Stepwise changes to a nanobody against a PaaX-like, Cas2-like domain

The target is the Transcriptional repressor PaaX-like central Cas2-like domain-containing protein from Parcubacteria group, possibly one domain of a longer chain.

Target sequence: MIVISYDIPVAFNKERNILRDMLRTLGLYMVHRSVWVGKVVLPERFVIDLNKLGVMDYVEILEVTKNGTLKTKN

Starting nanobody, the first template, with residues numbered sequentially: QVQLQESGGGLVQPGGSLRLSCIASGRTSSIRSMGWFRQVPGKERTFVSGIFLLYGMPYYVNSVKGRFTISRDRAKNTVYLQMNSLKPEDTAVYYCAAREPGKGYKYWGQGTQVTVSS

Computed backbone of the complex, before any changes:
């Protein structure tokens, strides 16, 4: 299971909305404001596109293992 | 409000190819992304490929990258999944899905069986 959270500045509001559509396209769903989850293997292309948006530094990607351990996917 | 109809499934040998089609009808102007999911009996439905239509951003699960290609015919409101180099582990029911702005995948097709076996 993947958890994605972000804290994107208002100056990048357009990029945040694009990120939300990217997350929804992958089948992720929002469980809390700026917190998304899903049982999907995050594609490498997603990280490339996130970096191209210029908001990578504001996004945290965590993997939850079946025993509940979180791992950062930077 | 949006109806999806899949076609193109079938039985093929390993290494073979199939092209799945998904025709959208109804209020198709509201569709923001389309995608393909697959389900093996006794397991949950999993993401295969999706496309964010506004920017043409295609995504693939790693196990199909380089073998499957998602594409769209804008004039026909149709999304395709070209499946090449098929493997037995690709055997599943494939579902087309669509989503509206601000929402997750809401509209689903009936599913089409893909069986890869020698």

Everything reported here, the structures as well as the effects on binding, is computed from predicted complexes and judged at the interface; none of it has been measured.

The first step makes two changes in the nanobody's CDR3 loop: Arg99 to Leu and Gly104 to Leu. In the template, Arg99 forms a salt bridge with the target's Asp21 and lies against the target's Arg24, a residue of like charge. Gly104 has only a slight contact with Arg24. Together the changes are expected to reduce affinity, and the template stays as it is. The model finds no dependable placement for the altered nanobody, so no new contacts can be described. A likely reason is that leucine has no charge with which to answer Asp21, though the pair does not show how much Leu104 contributes.

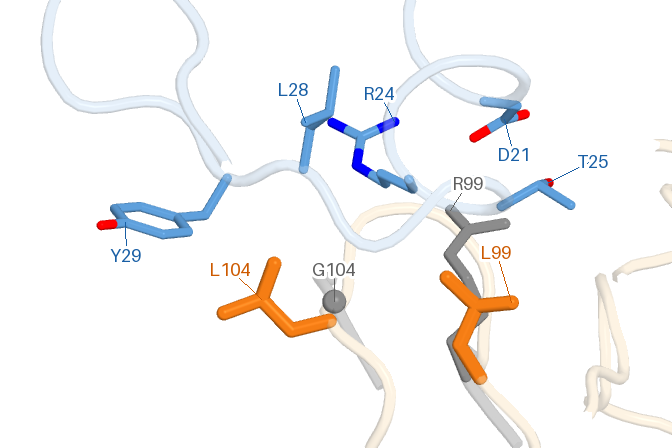
Close-up of Arg99 to Leu and Gly104 to Leu near the target's Asp21, Arg24, Thr25, Leu28 and Tyr29, with the old side chains in gray, the new ones in orange and the target's residues in blue. In every panel, a dashed line is a polar contact in that particular model; only those that persist from model to model count as bonds in the text.

The next step changes the same CDR3 positions differently: Arg99 to Phe and Gly104 to Asn. The starting contacts are unchanged: Arg99 pairs with the target's Asp21 and rests on its Arg24, while Gly104 only grazes Arg24. This combination is predicted to diminish binding severely, and it is not kept. The predicted complex is too uncertain to show what Phe99 or Asn104 would touch. Phenylalanine is bulky but uncharged, so the lost attraction to Asp21 probably matters here; the part played by Asn104 stays open.

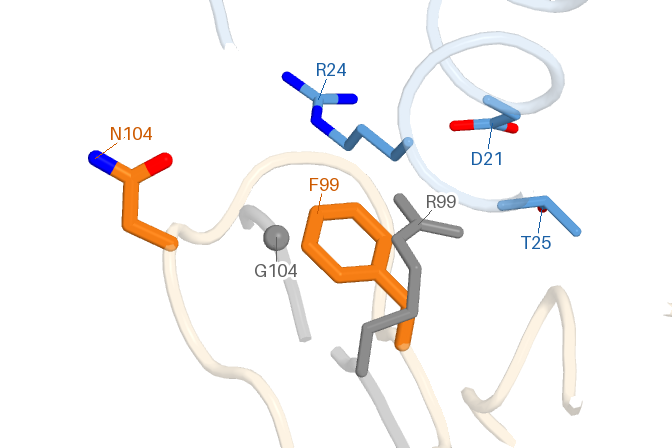
Close-up of Arg99 to Phe and Gly104 to Asn, with the target's Asp21, Arg24 and Thr25.

Phe52 to Leu, in CDR2, is now combined with Arg99 to Phe in CDR3. Phe52 sits against Asp21 and Thr25 on a target helix, and Arg99 holds its salt bridge to the same Asp21 while lying along Arg24. The pair is expected to reduce affinity, so the template keeps both original residues. Once more the prediction gives no reliable arrangement of the two proteins. The loss of positive charge at position 99 is a plausible cause, but this step cannot say whether Leu52 helps or harms.

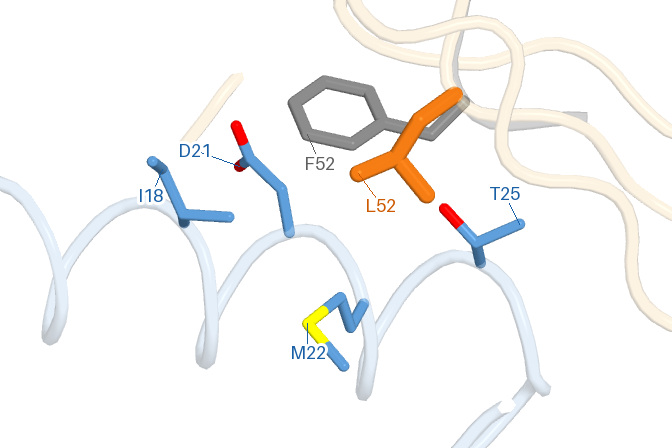
Close-up of Phe52 to Leu, with the target's Ile18, Asp21, Met22 and Thr25.

A single change follows in CDR2, Tyr55 to Phe. It removes only the tyrosine's hydroxyl group and leaves the aromatic ring. In the template, Tyr55 rests on the target's Ile18, a greasy helix residue. The change is predicted to diminish binding by a large margin, and Tyr55 is retained. No trustworthy pose emerges for the variant. The known contacts do not explain the size of the effect, since phenylalanine could also lie against Ile18 and the template shows no hydrogen bond from Tyr55 to the target.

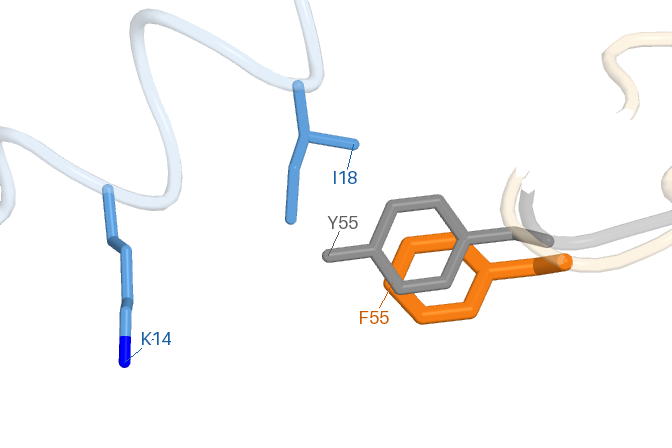
Close-up of Tyr55 to Phe, with the target's Lys14 and Ile18.

Arg99 to Phe is then made alone. This tests the CDR3 arginine without any companion change, removing its salt bridge to the target's Asp21 and its contact with Arg24. On its own, the change is expected to reduce affinity greatly, and the template does not move. The variant's position on the target is left unresolved. Because nothing else differs, the loss can be assigned to position 99, where an uncharged aromatic ring probably cannot replace a positive charge facing Asp21.

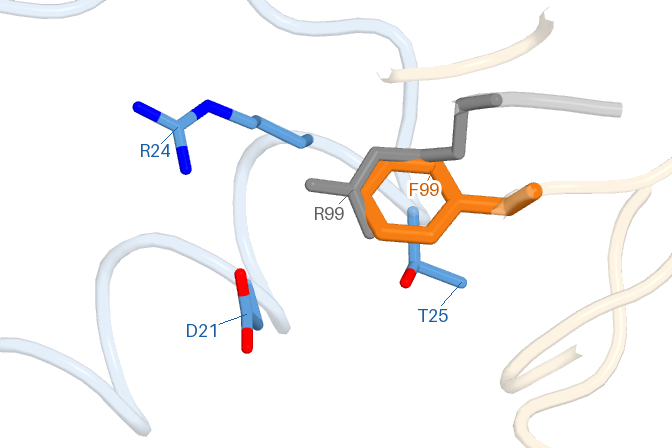
Close-up of Arg99 to Phe, with the target's Asp21, Arg24 and Thr25.

In the next step, Arg99 to Phe is joined by Ile31 to Leu in CDR1. Ile31 has no steady contact with the target, and its replacement is a similar greasy residue of the same size; Arg99 has the contacts already described. The pair is predicted to diminish binding strongly, so neither change is carried forward. The complex again cannot be placed with confidence. Phe99 alone already has a large unfavorable effect, which may account for this result, and nothing useful can be concluded about Leu31.

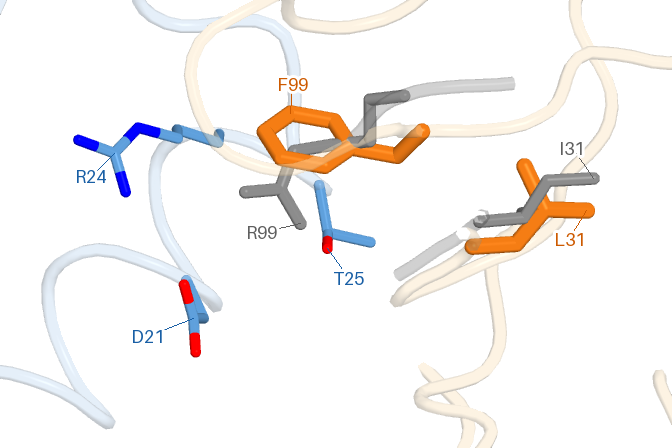
Close-up of Arg99 to Phe and Ile31 to Leu, with the target's Asp21, Arg24 and Thr25.

Two tyrosines now become arginines: Tyr59 to Arg in CDR2 and Tyr105 to Arg in CDR3. Tyr59 lies against the target's Leu26, Pro43, Arg45 and Phe46 and hydrogen-bonds to Asp49. Tyr105 rests on Thr25 and Gly27, and its side chain hydrogen-bonds to the backbone of Thr25. The double change is expected to reduce affinity sharply, and both tyrosines stay. The new side chains have no settled position in the prediction. Swapping aromatic rings for charged chains likely suits the greasy and neutral parts of these sites poorly, but the step does not reveal which arginine does more harm.

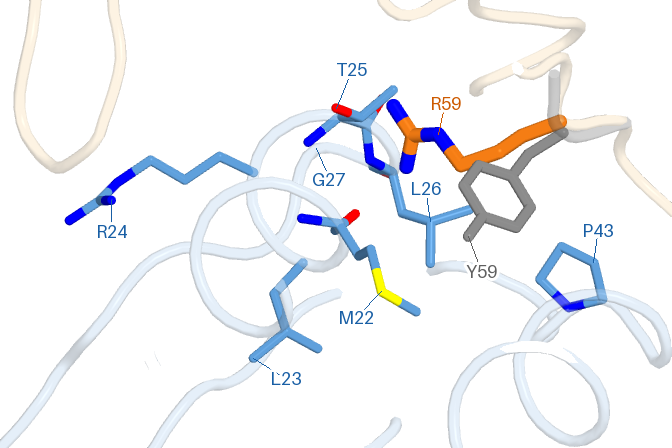
Close-up of Tyr59 to Arg, with the variant laid onto the earlier design's pose and the target's Met22, Leu23, Arg24, Thr25, Leu26, Gly27 and Pro43 drawn.

Met57 to Ile is tried by itself in CDR2. Met57 lies against Met22 on a target helix, one flexible greasy side chain against another. The change is predicted to diminish binding, and the template keeps methionine. How Ile57 would sit cannot be told from the uncertain complex. Isoleucine is equally greasy, so polarity is not the issue; its shorter, branched shape may be less able to follow Met22.

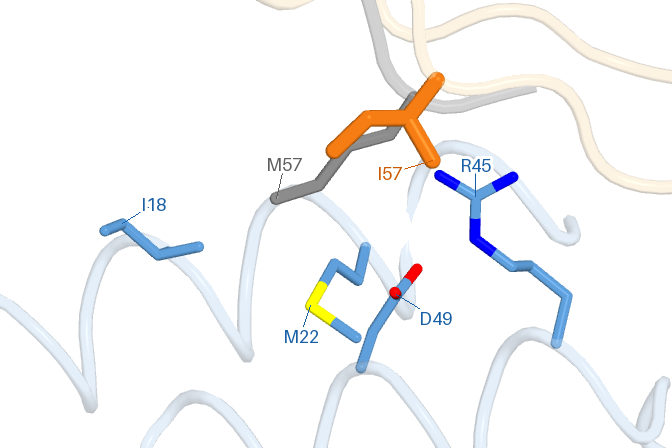
Close-up of Met57 to Ile, with the target's Ile18, Met22, Arg45 and Asp49.

The following step makes Phe52 to Leu alone, leaving Arg99 in place. Phe52 touches the target's Asp21 and Thr25. This change is expected to enhance affinity, and Leu52 enters the template. Leu52 keeps the contact with Asp21 but gives up the one with Thr25, while the nanobody's Arg32, already salt-bridged to Asp21, now also lies against it. The smaller side chain may leave more room for Arg32, though the contacts alone do not fully explain the gain.

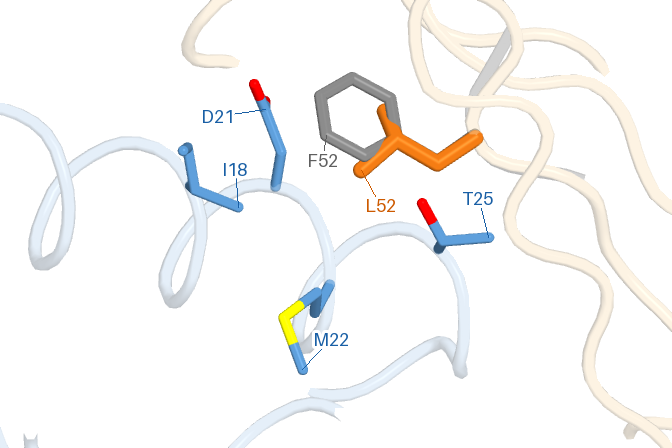
Close-up of Phe52 to Leu, with the target's Ile18, Asp21, Met22 and Thr25.

With Leu52 in place, the CDR3 loop receives Lys103 to Glu and Gly104 to Asn. Both original residues make only slight contact with the target's Arg24, and Lys103 carries the same charge as that arginine. The pair is predicted to boost binding, so Glu103 and Asn104 join Leu52 in the template. Asn104 now hydrogen-bonds to Arg24, Glu103 still makes only light contact with it, and Tyr59 gains contact with Asp49. A negative charge and a polar side chain both plausibly suit a positively charged arginine, but the two changes arrive together and their shares cannot be separated.

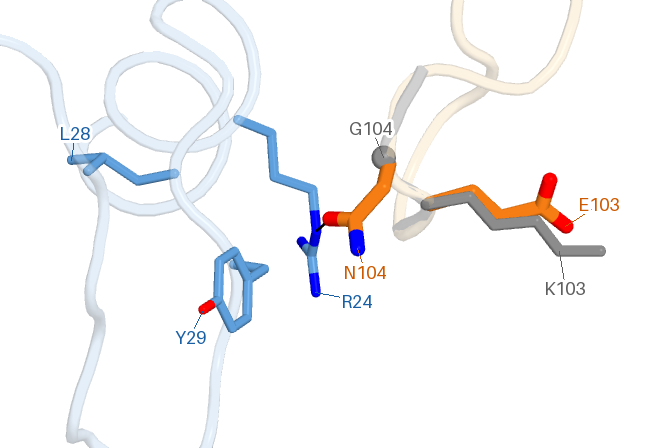
Close-up of Gly104 to Asn and Lys103 to Glu, with the target's Arg24, Leu28 and Tyr29.

Working from this template, the next step combines Gly50 to Gln in CDR2 with Asn104 to Val in CDR3. Gly50 is only lightly in touch with the target's Thr25, and Asn104 has its hydrogen bond to Arg24. Together they are expected to reduce affinity heavily, and both are dropped. The modelled complex loses its definition, leaving no new contacts to compare. Valine cannot replace asparagine's side-chain hydrogen bond, which may be part of the cause; the larger Gln50 may also contribute.

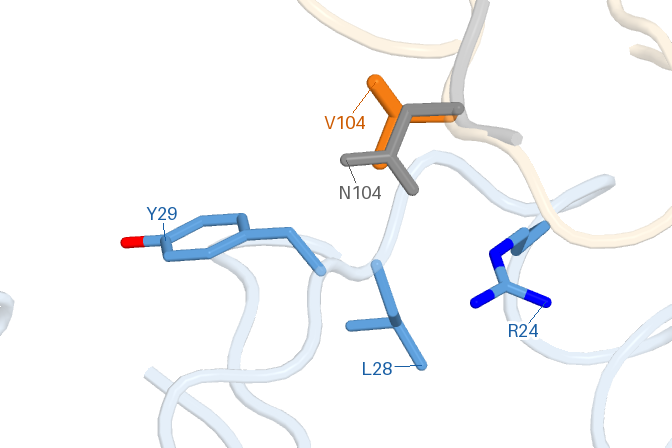
Close-up of Asn104 to Val, with the variant laid onto the earlier design's pose and the target's Arg24, Leu28 and Tyr29 drawn.

Two CDR2 changes come next: Leu52 back to Phe, and Tyr55 to Gln. Leu52 rests on the target's Asp21, and Tyr55 on its Ile18. The combination is predicted to diminish binding by a wide margin, and the template remains unchanged. Phe52 actually touches more of the target, reaching Asp21, Met22 and Thr25, and Arg99 gains a hydrogen bond to Thr25. Gln55, however, has no steady contact, and Tyr59 loses its contacts with Met22 and Asp49. Polar glutamine is probably a poor partner for greasy Ile18, but the effect belongs to the pair.

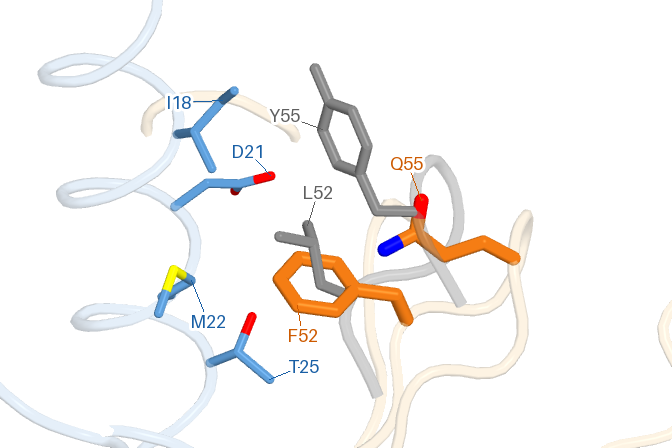
Close-up of Leu52 to Phe and Tyr55 to Gln, with the target's Ile18, Asp21, Met22 and Thr25.

Leu52 to Phe is then paired with Met57 to Pro. In this template, Leu52 lies on the target's Asp21, and Met57 on Met22 and Asp49. The two changes are expected to reduce affinity, so neither is kept. Phe52 again spreads over Asp21, Met22 and Thr25, while Pro57 leaves Met57's partners and rests on Arg45. Val61 gains contact with the target's Val41 and Arg99 a hydrogen bond to Thr25, but Tyr55 loses Ile18, Tyr59 loses Met22 and Asn104 loses its hydrogen bond to Arg24. Rigid proline may disturb the loop, though Phe52 cannot be ruled out as a cause.

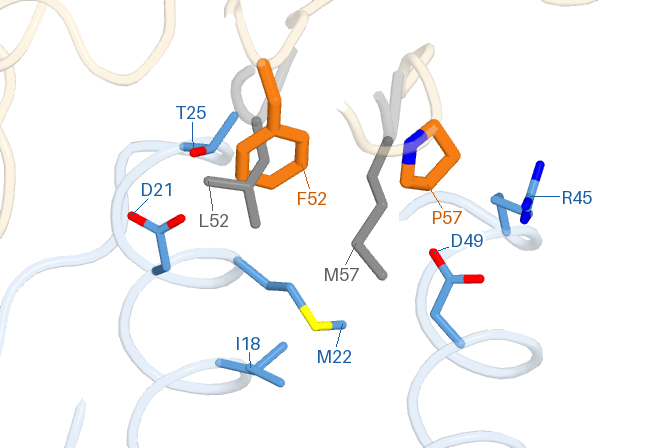
Close-up of Leu52 to Phe and Met57 to Pro, with the target's Ile18, Asp21, Met22, Thr25, Arg45 and Asp49.

Tyr55 to Val in CDR2 and Tyr105 to Glu in CDR3 are made together. Tyr55 rests on the target's Ile18; Tyr105 lies against Thr25 and Gly27 and hydrogen-bonds to the backbone of Thr25. The pair is predicted to diminish binding, and both tyrosines remain in the template. Neither new residue keeps a steady contact. Leu52 picks up Met22 and Thr25, but Arg99 trades its salt bridge with Asp21 for a hydrogen bond to the backbone of Arg24, and Asn104 loses its bond to Arg24. Losing both aromatic side chains is a likely reason, without showing which matters more.

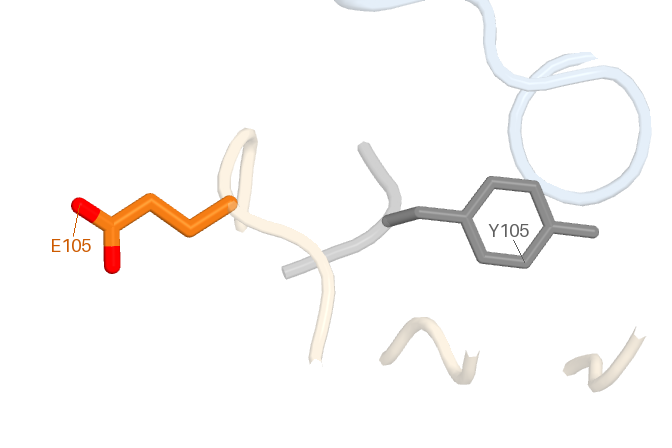
Close-up of Tyr105 to Glu, with the old binder laid onto the new pose and no target residue close enough to be drawn.

Tyr55 to Val is next made alone, again removing the tyrosine that rests on the target's Ile18. It is expected to reduce affinity, and Tyr55 stays. Val55 has no steady contact with the target, while the nanobody's framework residue Glu44 comes to lie against the target's Lys39, with which it already forms a salt bridge. Valine is greasy enough for Ile18 but much smaller than tyrosine, so it probably falls short.

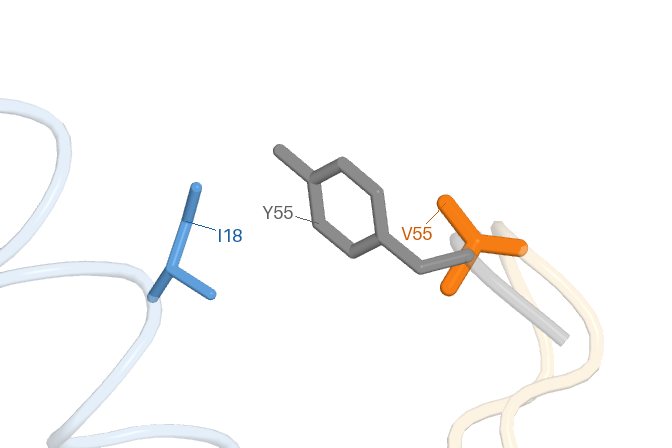
Close-up of Tyr55 to Val, with the target's Ile18.

Two CDR3 changes follow: Gly102 to Ala and Tyr105 to Val. Gly102 only brushes the target's Arg24, whereas Tyr105 rests on Thr25 and Gly27 and hydrogen-bonds to the backbone of Thr25. Together they are predicted to diminish binding greatly, and the template is kept. Ala102 still makes only a light contact with Arg24, and so does Val105, which gives up Tyr105's former partners. Leu52 gains Met22 and Thr25, evidently without compensating. Valine has neither an aromatic ring nor a hydroxyl, a probable reason for the loss, although Ala102 may also play a part.

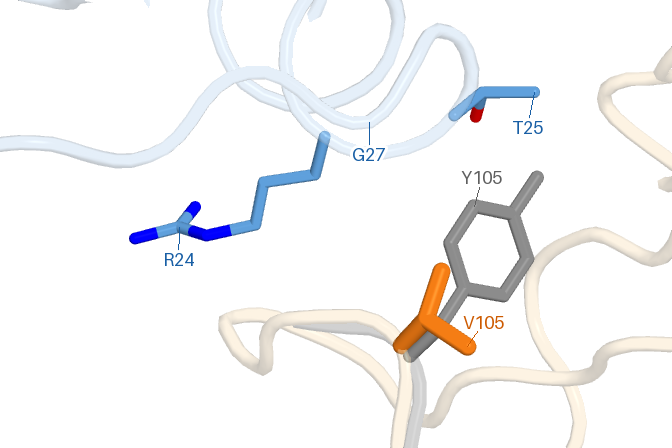
Close-up of Tyr105 to Val, with the target's Arg24, Thr25 and Gly27.

Arg99 to Asn returns to the CDR3 arginine, with no other change. Arg99 is salt-bridged to the target's Asp21 and lies against Arg24. The change is expected to reduce affinity, so Arg99 is retained. Asn99 stays against Arg24 and hydrogen-bonds to its backbone, and Leu52 gains Met22 and Thr25, but the salt bridge to Asp21 is gone, as is Asn104's hydrogen bond to Arg24. A neutral polar residue can still bond here, yet it probably cannot replace arginine's charge.

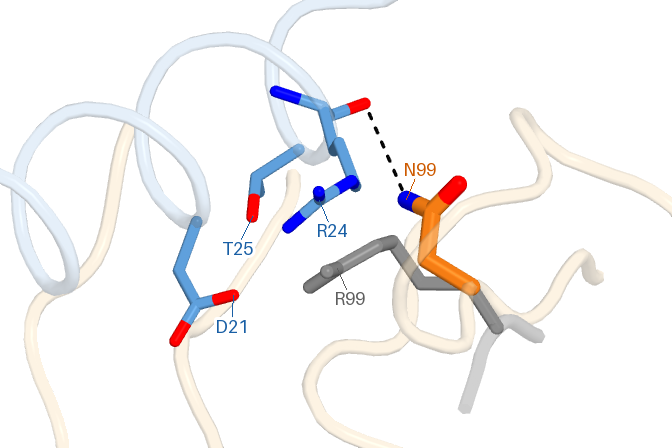
Close-up of Arg99 to Asn, with the target's Asp21, Arg24 and Thr25.

The best design overall is therefore the template carrying Phe52 to Leu, Lys103 to Glu and Gly104 to Asn. Compared with the starting nanobody, it is expected to enhance affinity by a large margin, although its modelled interface is only moderately certain.

Final nanobody: QVQLQESGGGLVQPGGSLRLSCIASGRTSSIRSMGWFRQVPGKERTFVSGILLLYGMPYYVNSVKGRFTISRDRAKNTVYLQMNSLKPEDTAVYYCAAREPGENYKYWGQGTQVTVSS

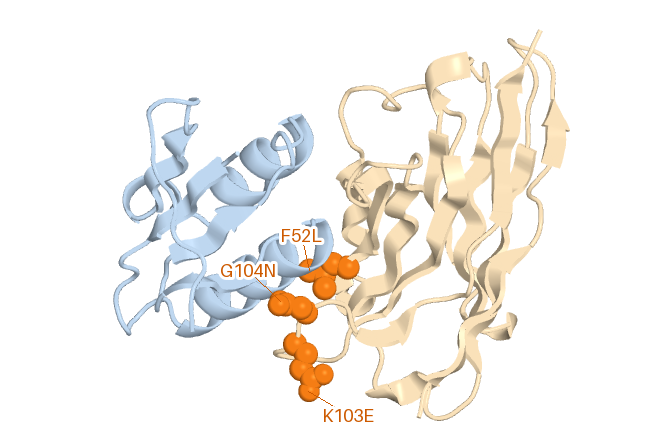
The whole final complex, with the target in pale blue, the binder in pale orange, and the side chains that differ from the start as orange spheres.

For this target, the predictions favor a nanobody that matches charge along one helix and fits greasy and aromatic side chains beside it. Position 99 favors arginine, facing the target's Asp21: phenylalanine and asparagine are each unfavorable alone, and leucine is unfavorable in a pair. Arg32 also pairs with Asp21, but it is never changed, so its importance is untested.

In CDR2, position 52 favors leucine over phenylalanine when that is the only change; the later returns to phenylalanine also do poorly, but always with a companion. More contact at this position is not reliably better. Position 55 favors tyrosine near the target's Ile18. Both phenylalanine and valine are unfavorable alone, so neither an aromatic ring nor greasiness is enough by itself. Position 57 favors flexible methionine against Met22: isoleucine is unfavorable alone, and proline in a pair.

Tyrosine is also the favored choice at positions 59 and 105, where it combines an aromatic surface with hydrogen bonding. Arginine at both together does badly, as do glutamate and valine at 105, but each test includes another change, so the lesson is less certain. Near the target's Arg24, glutamate at 103 and asparagine at 104 are favored as a pair, with neither proven alone.

What to avoid, then, is removing the positive charge opposite Asp21, trimming or replacing the CDR2 tyrosine beside Ile18, and giving up the CDR3 tyrosine at Thr25 and Gly27 for a charged or small side chain.